Substitutions in a minibinder against an ArsR family regulator

The binding site on this ArsR family transcriptional regulator from Paenibacillaceae posed a problem of mixed chemistry. Aromatic rings lay among charged and small polar side chains, so a binder had to cover nonpolar surface while compensating the polar groups it cut off from water.

Target sequence: MQEIHEMAEQFKLLGDKTRLTMLALLKERALCVYEIVELLDTSQPNASQHLRKLKDAGLVIETRKGQWIYYSLNVENKPYIHAVLSHIPSLKEKTDQMNNNCCE

Starting binder, 86 residues: SPEEDEREYMRKWREAKRIVRSGAPPRTARNVFKMILQFLAENADGGDAEEPLNRLIDFAKDNYSEEDLERIRELLRELLAIARRQ

Here is the predicted structure of the unmutated complex.
Amino acid sequence: MQEIHEMAEQFKLLGDKTRLTMLALLKERALCVYEIVELLDTSQPNASQHLRKLKDAGLVIETRKGQWIYYSLNVENKPYIHAVLSHIPSLKEKTDQMNNNCCE
Amino acid sequence: SPEEDEREYMRKWREAKRIVRSGAPPRTARNVFKMILQFLAENADGGDAEEPLNRLIDFAKDNYSEEDLERIRELLRELLAIARRQ
Repeated sequence: MQEIHEMAEQFKLLGDKTRLTMLALLKERALCVYEIVELLDTSQPNASQHLRKLKDAGLVIETRKGQWIYYSLNVENKPYIHAVLSHIPSLKEKTDQMNNNCCE
Repeated sequence: SPEEDEREYMRKWREAKRIVRSGAPPRTARNVFKMILQFLAENADGGDAEEPLNRLIDFAKDNYSEEDLERIRELLRELLAIARRQ
């Protein structure tokens, strides 16, 4: 059983402020790269690197919608991650700032 | 250092955003931002970026002053250089 190994690797990913913030934003709704870059105070290269790490670990899913790629949370089969994110205060106000025509 | 590169990148990125937002209506500015993000992502790994940069500037030229276009071009070259150092 690789449960402990998988959990340890996932906790390492959560131990980064940028990645944890990304997951907390994605808890509110799916976001595209443009929205993520605008909501985070980090560079696009840094954001893209973090998103790749989260995708490779199965914590987020890419979905193509039109010309844009959206990222959505993928933690339904990872109850420890879901539980950690539930302790983070809502970021809905921040994601609501981006609801107008950001990605089509 | 990586921390200095990140600060430099963000300083230049914020300037580019200010110019793009102030120089055109919101829909146009949003399209230019999309092209900038795409330009930076597609050229981060090296190669000749001047032709793609010229295409981006040509797209934006009817909506921005020559001064703003020159500054955007300079900023995009600098941003790309920082991205390539990583």

All structures and binding effects described here, however plausible, were computed rather than measured. Each variant was made from the current lead, initially the starting binder, and compared with it.

1. E6G removed a glutamate in binder helix 1 that hydrogen-bonded to target T42 and S43, including the S43 backbone. The substitution was expected to lower affinity sharply. No reliable complex emerged, perhaps because glycine both gave up these bonds and loosened the helix. E6 was kept.

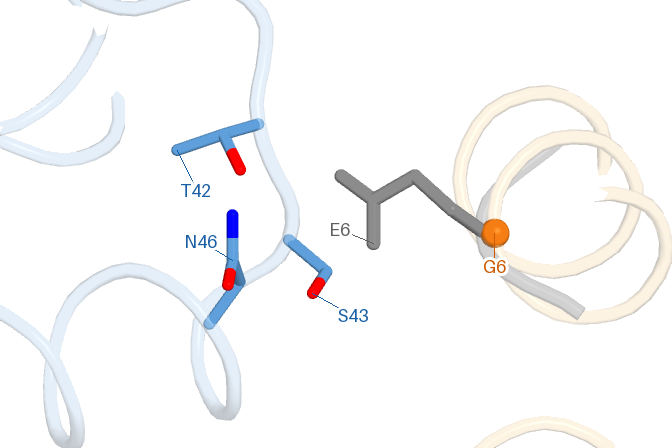
E6G laid onto the earlier pose, with the old side chain in gray, the new residue in orange and target T42, S43 and N46 in blue. Here and below, any dashes link polar atoms that lie close in one sampled model; some don't hold up in repeat predictions, and the text doesn't count them.

2. L40G removed a leucine in binder helix 2 that only grazed target Q44. For this variant, predicted binding was higher. Glycine also just brushed Q44, so the contacts did not explain the gain, although less bulk may have eased the helix's approach. This became the current lead.

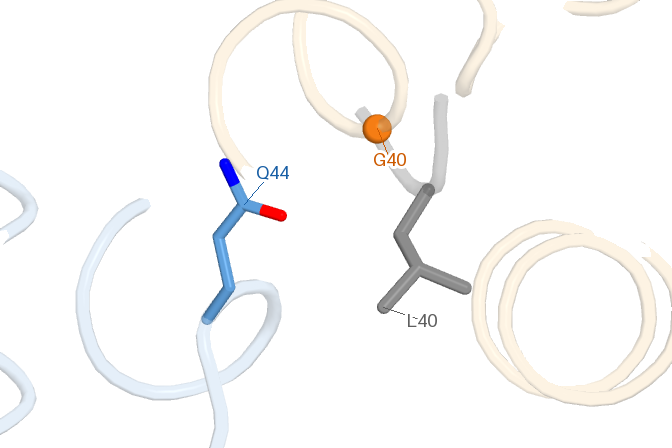
L40G beside target Q44.

3. R27D reversed the charge of a binder helix 2 residue in marginal contact with target E104. Following the substitution, modelled binding was essentially unaltered. D27 made no lasting contact, and binder K34 lost its hydrogen bond to the backbone of target C102, suggesting that neither interaction mattered much here. R27 was kept.

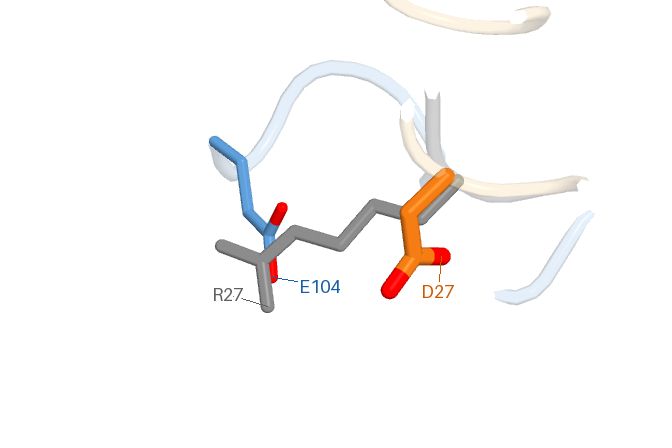
R27D beside target E104.

4. K17Y replaced a lysine in binder helix 1 that formed a salt bridge with target E38. With K17Y, the binder was predicted to hold the target far less firmly. Y17 found no steady partner, binder E6 lost hydrogen bonds to target T42 and the S43 backbone, and binder M10 left target D41. New helix 2 contacts with target Y34, W68 and I69 apparently could not offset the lost charge pair and looser helix 1. K17 was kept.

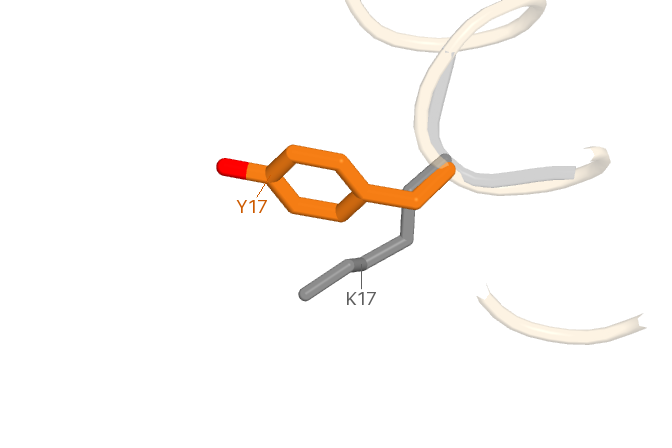
K17Y, with the old binder laid onto the new pose and no target residue near enough to draw.

5. Y9F, V32F and F59R changed binder helices 1, 2 and 3, respectively. Y9 had rested against target S43 and P45, while the other two had no steady target contact. The set was expected to lower affinity greatly, and it gave no dependable binding geometry. The missing hydroxyl or a disturbed binder fold could have been responsible, but the effects could not be separated. None was carried forward.

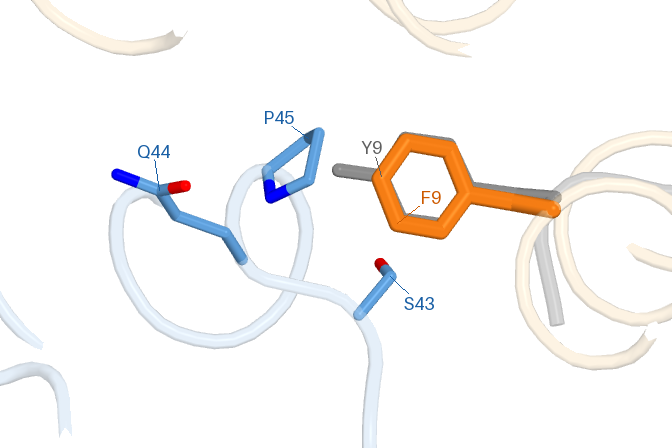
Y9F with target S43, Q44 and P45.

6. Y9L exchanged the binder ring lying against target S43 and P45 for a branched aliphatic side chain. For Y9L, computed binding was far lower. The binder could not be placed with confidence, suggesting that hydrophobicity alone did not replace tyrosine, whose flat ring suits stacking against proline. Y9 stayed.

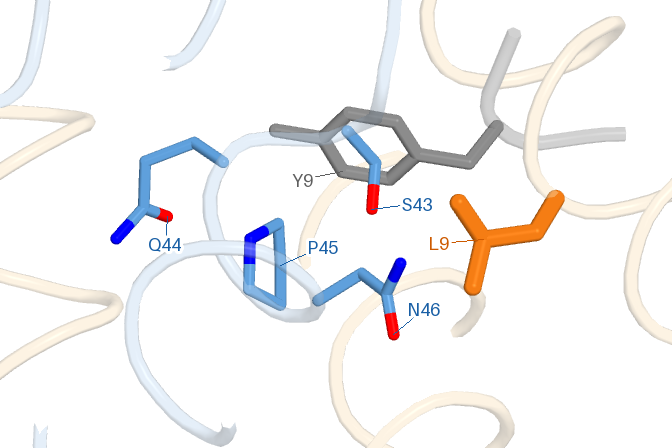
Y9L with target S43, Q44, P45 and N46.

7. Y9R came with K34S and L37I in binder helix 2. Y9 had touched target S43 and P45, while K34 lay against target W68 and C102 and hydrogen-bonded to the N101 and C102 backbone. L37 had contacted target Y34 and Q44, its backbone hydrogen-bonding to the latter. Following these substitutions, predicted binding was greatly reduced, with no reliable complex. Losing Y9 plausibly contributed, given Y9L, but no single cause was isolated. The current lead stood.

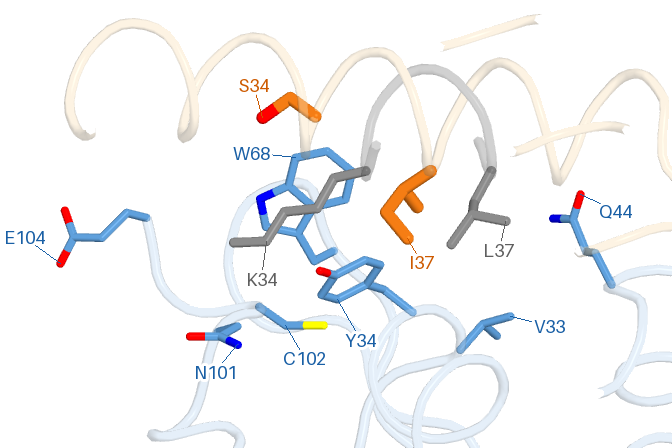
L37I and K34S laid onto the earlier pose, near target Y34, Q44, W68, N101 and C102.

8. K17V, R30H and L37Q altered the binder's salt bridge partner for target E38, its helix 2 contact with target N101, and the leucine against target Y34 and Q44. With these, the modelled binder held the target far less firmly. Its placement was uncertain. Removing the charge and putting an amide in a packing position could both have hurt, and the set was dropped.

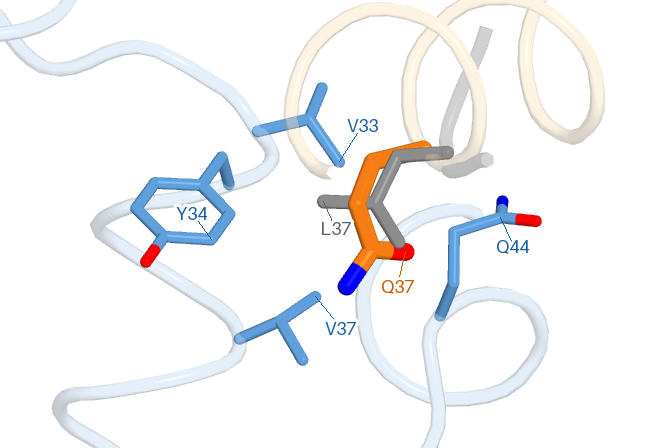
L37Q with target V33, Y34, V37 and Q44.

9. F33P replaced a ring in binder helix 2 that leaned on target Y34. The substitution was expected to lower affinity. P33 made no steady contact and the binder shifted, losing interactions with target W68, C102 and Q44. Binder Q38 and A41 now met target Y34, and binder W13 hydrogen-bonded to target E38. Proline probably distorted the helix as well as removing nonpolar surface, and it was not kept.

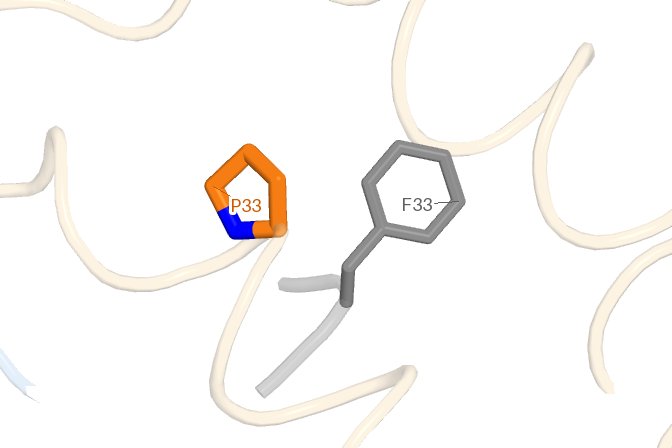
F33P, with the old binder laid onto the new pose and no target residue near enough to draw.

10. G40Y put a large ring where the binder's glycine had skimmed target Q44. For G40Y, predicted binding was lower. Y40 did pack against Q44, but since glycine outranked both leucine and tyrosine, room at this position seemed worth more than added contact. G40 stayed.

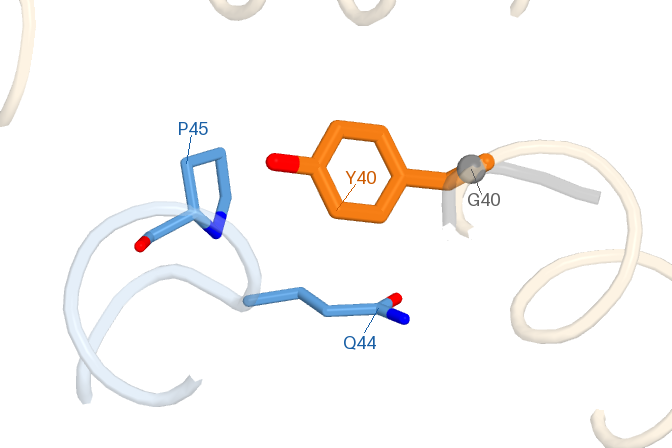
G40Y with target Q44 and P45.

11. Y9N put a small amide in place of the binder ring against target S43 and P45. Following Y9N, computed binding was sharply reduced. No trustworthy complex was obtained, consistent with a need for a broad aromatic face that neither asparagine nor leucine offered. Y9 again stayed.

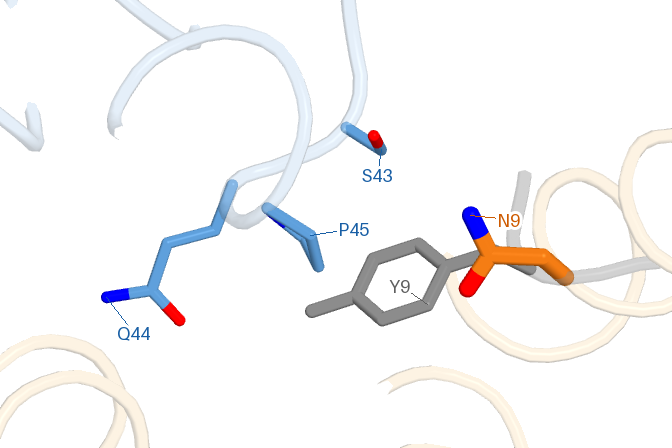
Y9N laid onto the earlier pose, with target S43, Q44 and P45.

12. R55E reversed a charge in binder helix 3 that had no steady target partner. With R55E, the binder was predicted to hold the target about as firmly. E55 likewise made no lasting contact, which probably explained the tolerance. The current lead was retained.

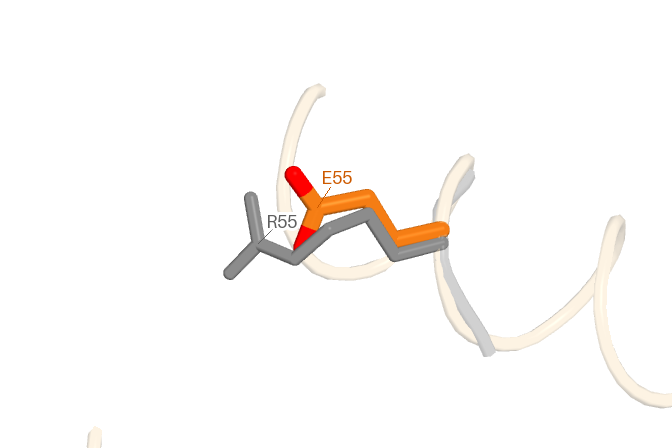
R55E, with no target residue near enough to draw.

13. R21P replaced an arginine in binder helix 1 that formed a salt bridge with target E38. The substitution was expected to raise affinity. P21 had no steady target contact, and helix 1 also lost the E6 hydrogen bond to target T42 and the M10 and R14 interactions with target D41. However, binder K34, M35 and L37 gained packing against target Y34, W68 and V37, respectively. Proline, probably near the helix end, may have allowed a small adjustment that favored helix 2. This became the current lead.

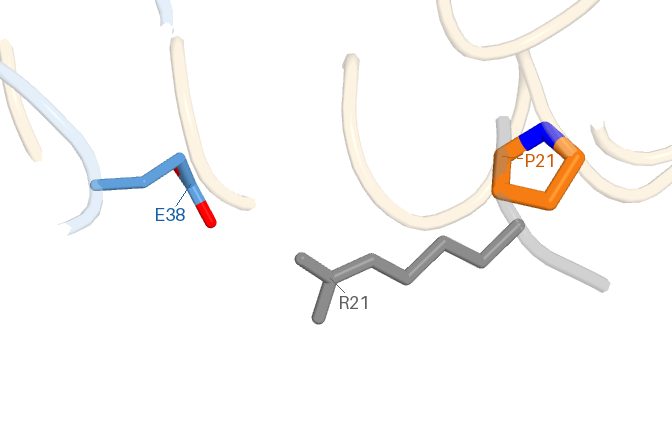
R21P beside target E38.

14. F33L, K34M and L37A changed binder helix 2 residues that all touched target Y34. K34 had also met target W68 and C102, and L37 target V37 and Q44. For this set, predicted binding was higher. L33 and M34 kept their predecessors' partners, while A37 retained only Y34. Binder E6 regained its bond to target T42 and settled against S43, and binder W13 reached target Y34. Uncharged methionine may have suited the aromatic patch, and smaller neighbors may have let helix 1 sit closer, but none was tested alone. All three entered the current lead.

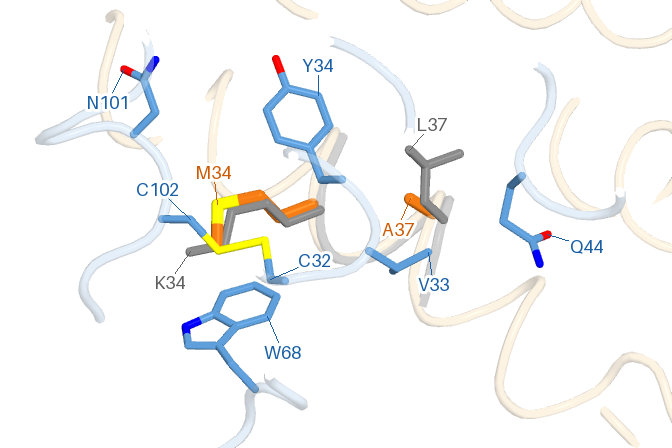
K34M and L37A among target residues including Y34, Q44, W68 and C102.

15. A83L enlarged an alanine in binder helix 4 that sat against target P45. Following A83L, modelled binding was reduced. L83 still touched P45 and binder Y9 gained a hydrogen bond to target Q44, but binder E6 lost its bonds to target T42 and the S43 backbone. The added bulk may have nudged helix 1 aside. A83 was kept.

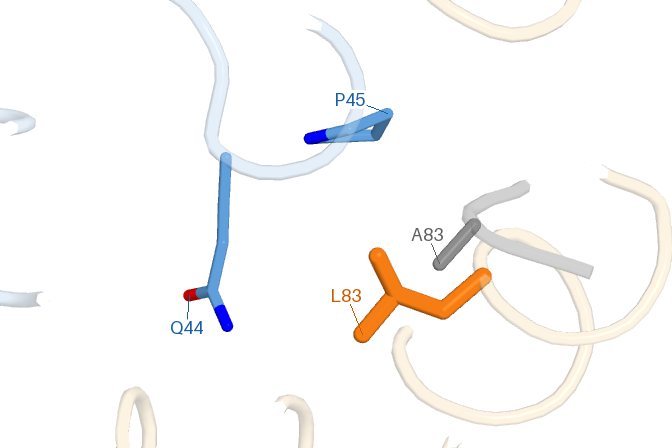
A83L with target Q44 and P45.

16. K17T shortened the binder lysine that lay along target E38 and paired with its charge. With K17T, the binder was predicted to hold the target far less firmly. T17 made no steady contact, binder W13 lost its hydrogen bond to target E38, and binder R27 no longer rested on target E104. Together with K17Y, this suggested a need for a long, positively charged side chain. K17 stayed.

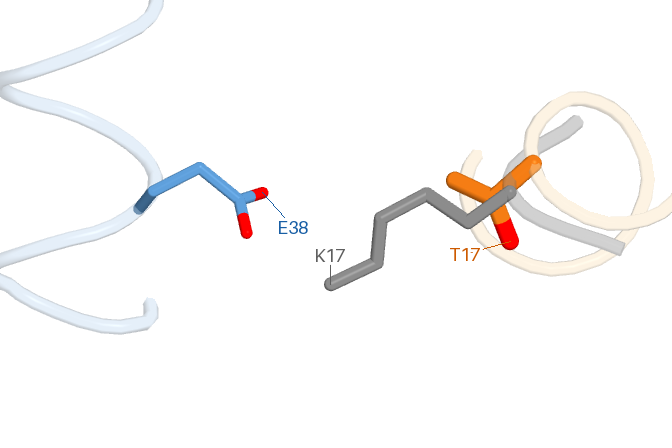
K17T beside target E38.

The best design overall was variant 14, carrying R21P, F33L, K34M, L37A and L40G. It was predicted to bind far better than the starting binder, with a confidently modelled interface.

Final binder: SPEEDEREYMRKWREAKRIVPSGAPPRTARNVLMMIAQFGAENADGGDAEEPLNRLIDFAKDNYSEEDLERIRELLRELLAIARRQ

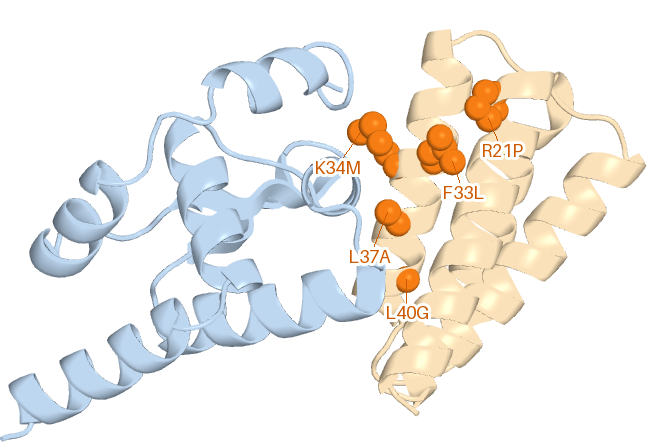
The final complex, with the target in pale blue, the binder in pale orange and side chains that differ from the start as orange spheres.

On binder helix 1, the predictions favored a hydrogen-bonding glutamate at position 6 for target T42 and S43, tyrosine at 9 against target S43 to P45, and lysine at 17 for target E38. On helix 2, they favored the nonpolar combination of L33, M34 and A37 around target Y34, with M34 also reaching W68. Small residues were preferred at binder positions 40 and 83, facing target Q44 and P45, and proline outranked a salt-bridging arginine at 21.

Other contacts in the final model were never tested by substitution. These included binder W13 against target Y34, V37 and E38, binder N31, M35 and Q38 around target W68, and salt bridges from binder E42 and D45 to target R64 and R52. The predictions argued against stripping the binder's side chain at 6, losing the ring at 9 or the charge at 17, placing proline at 33, and adding bulk at 40 or 83.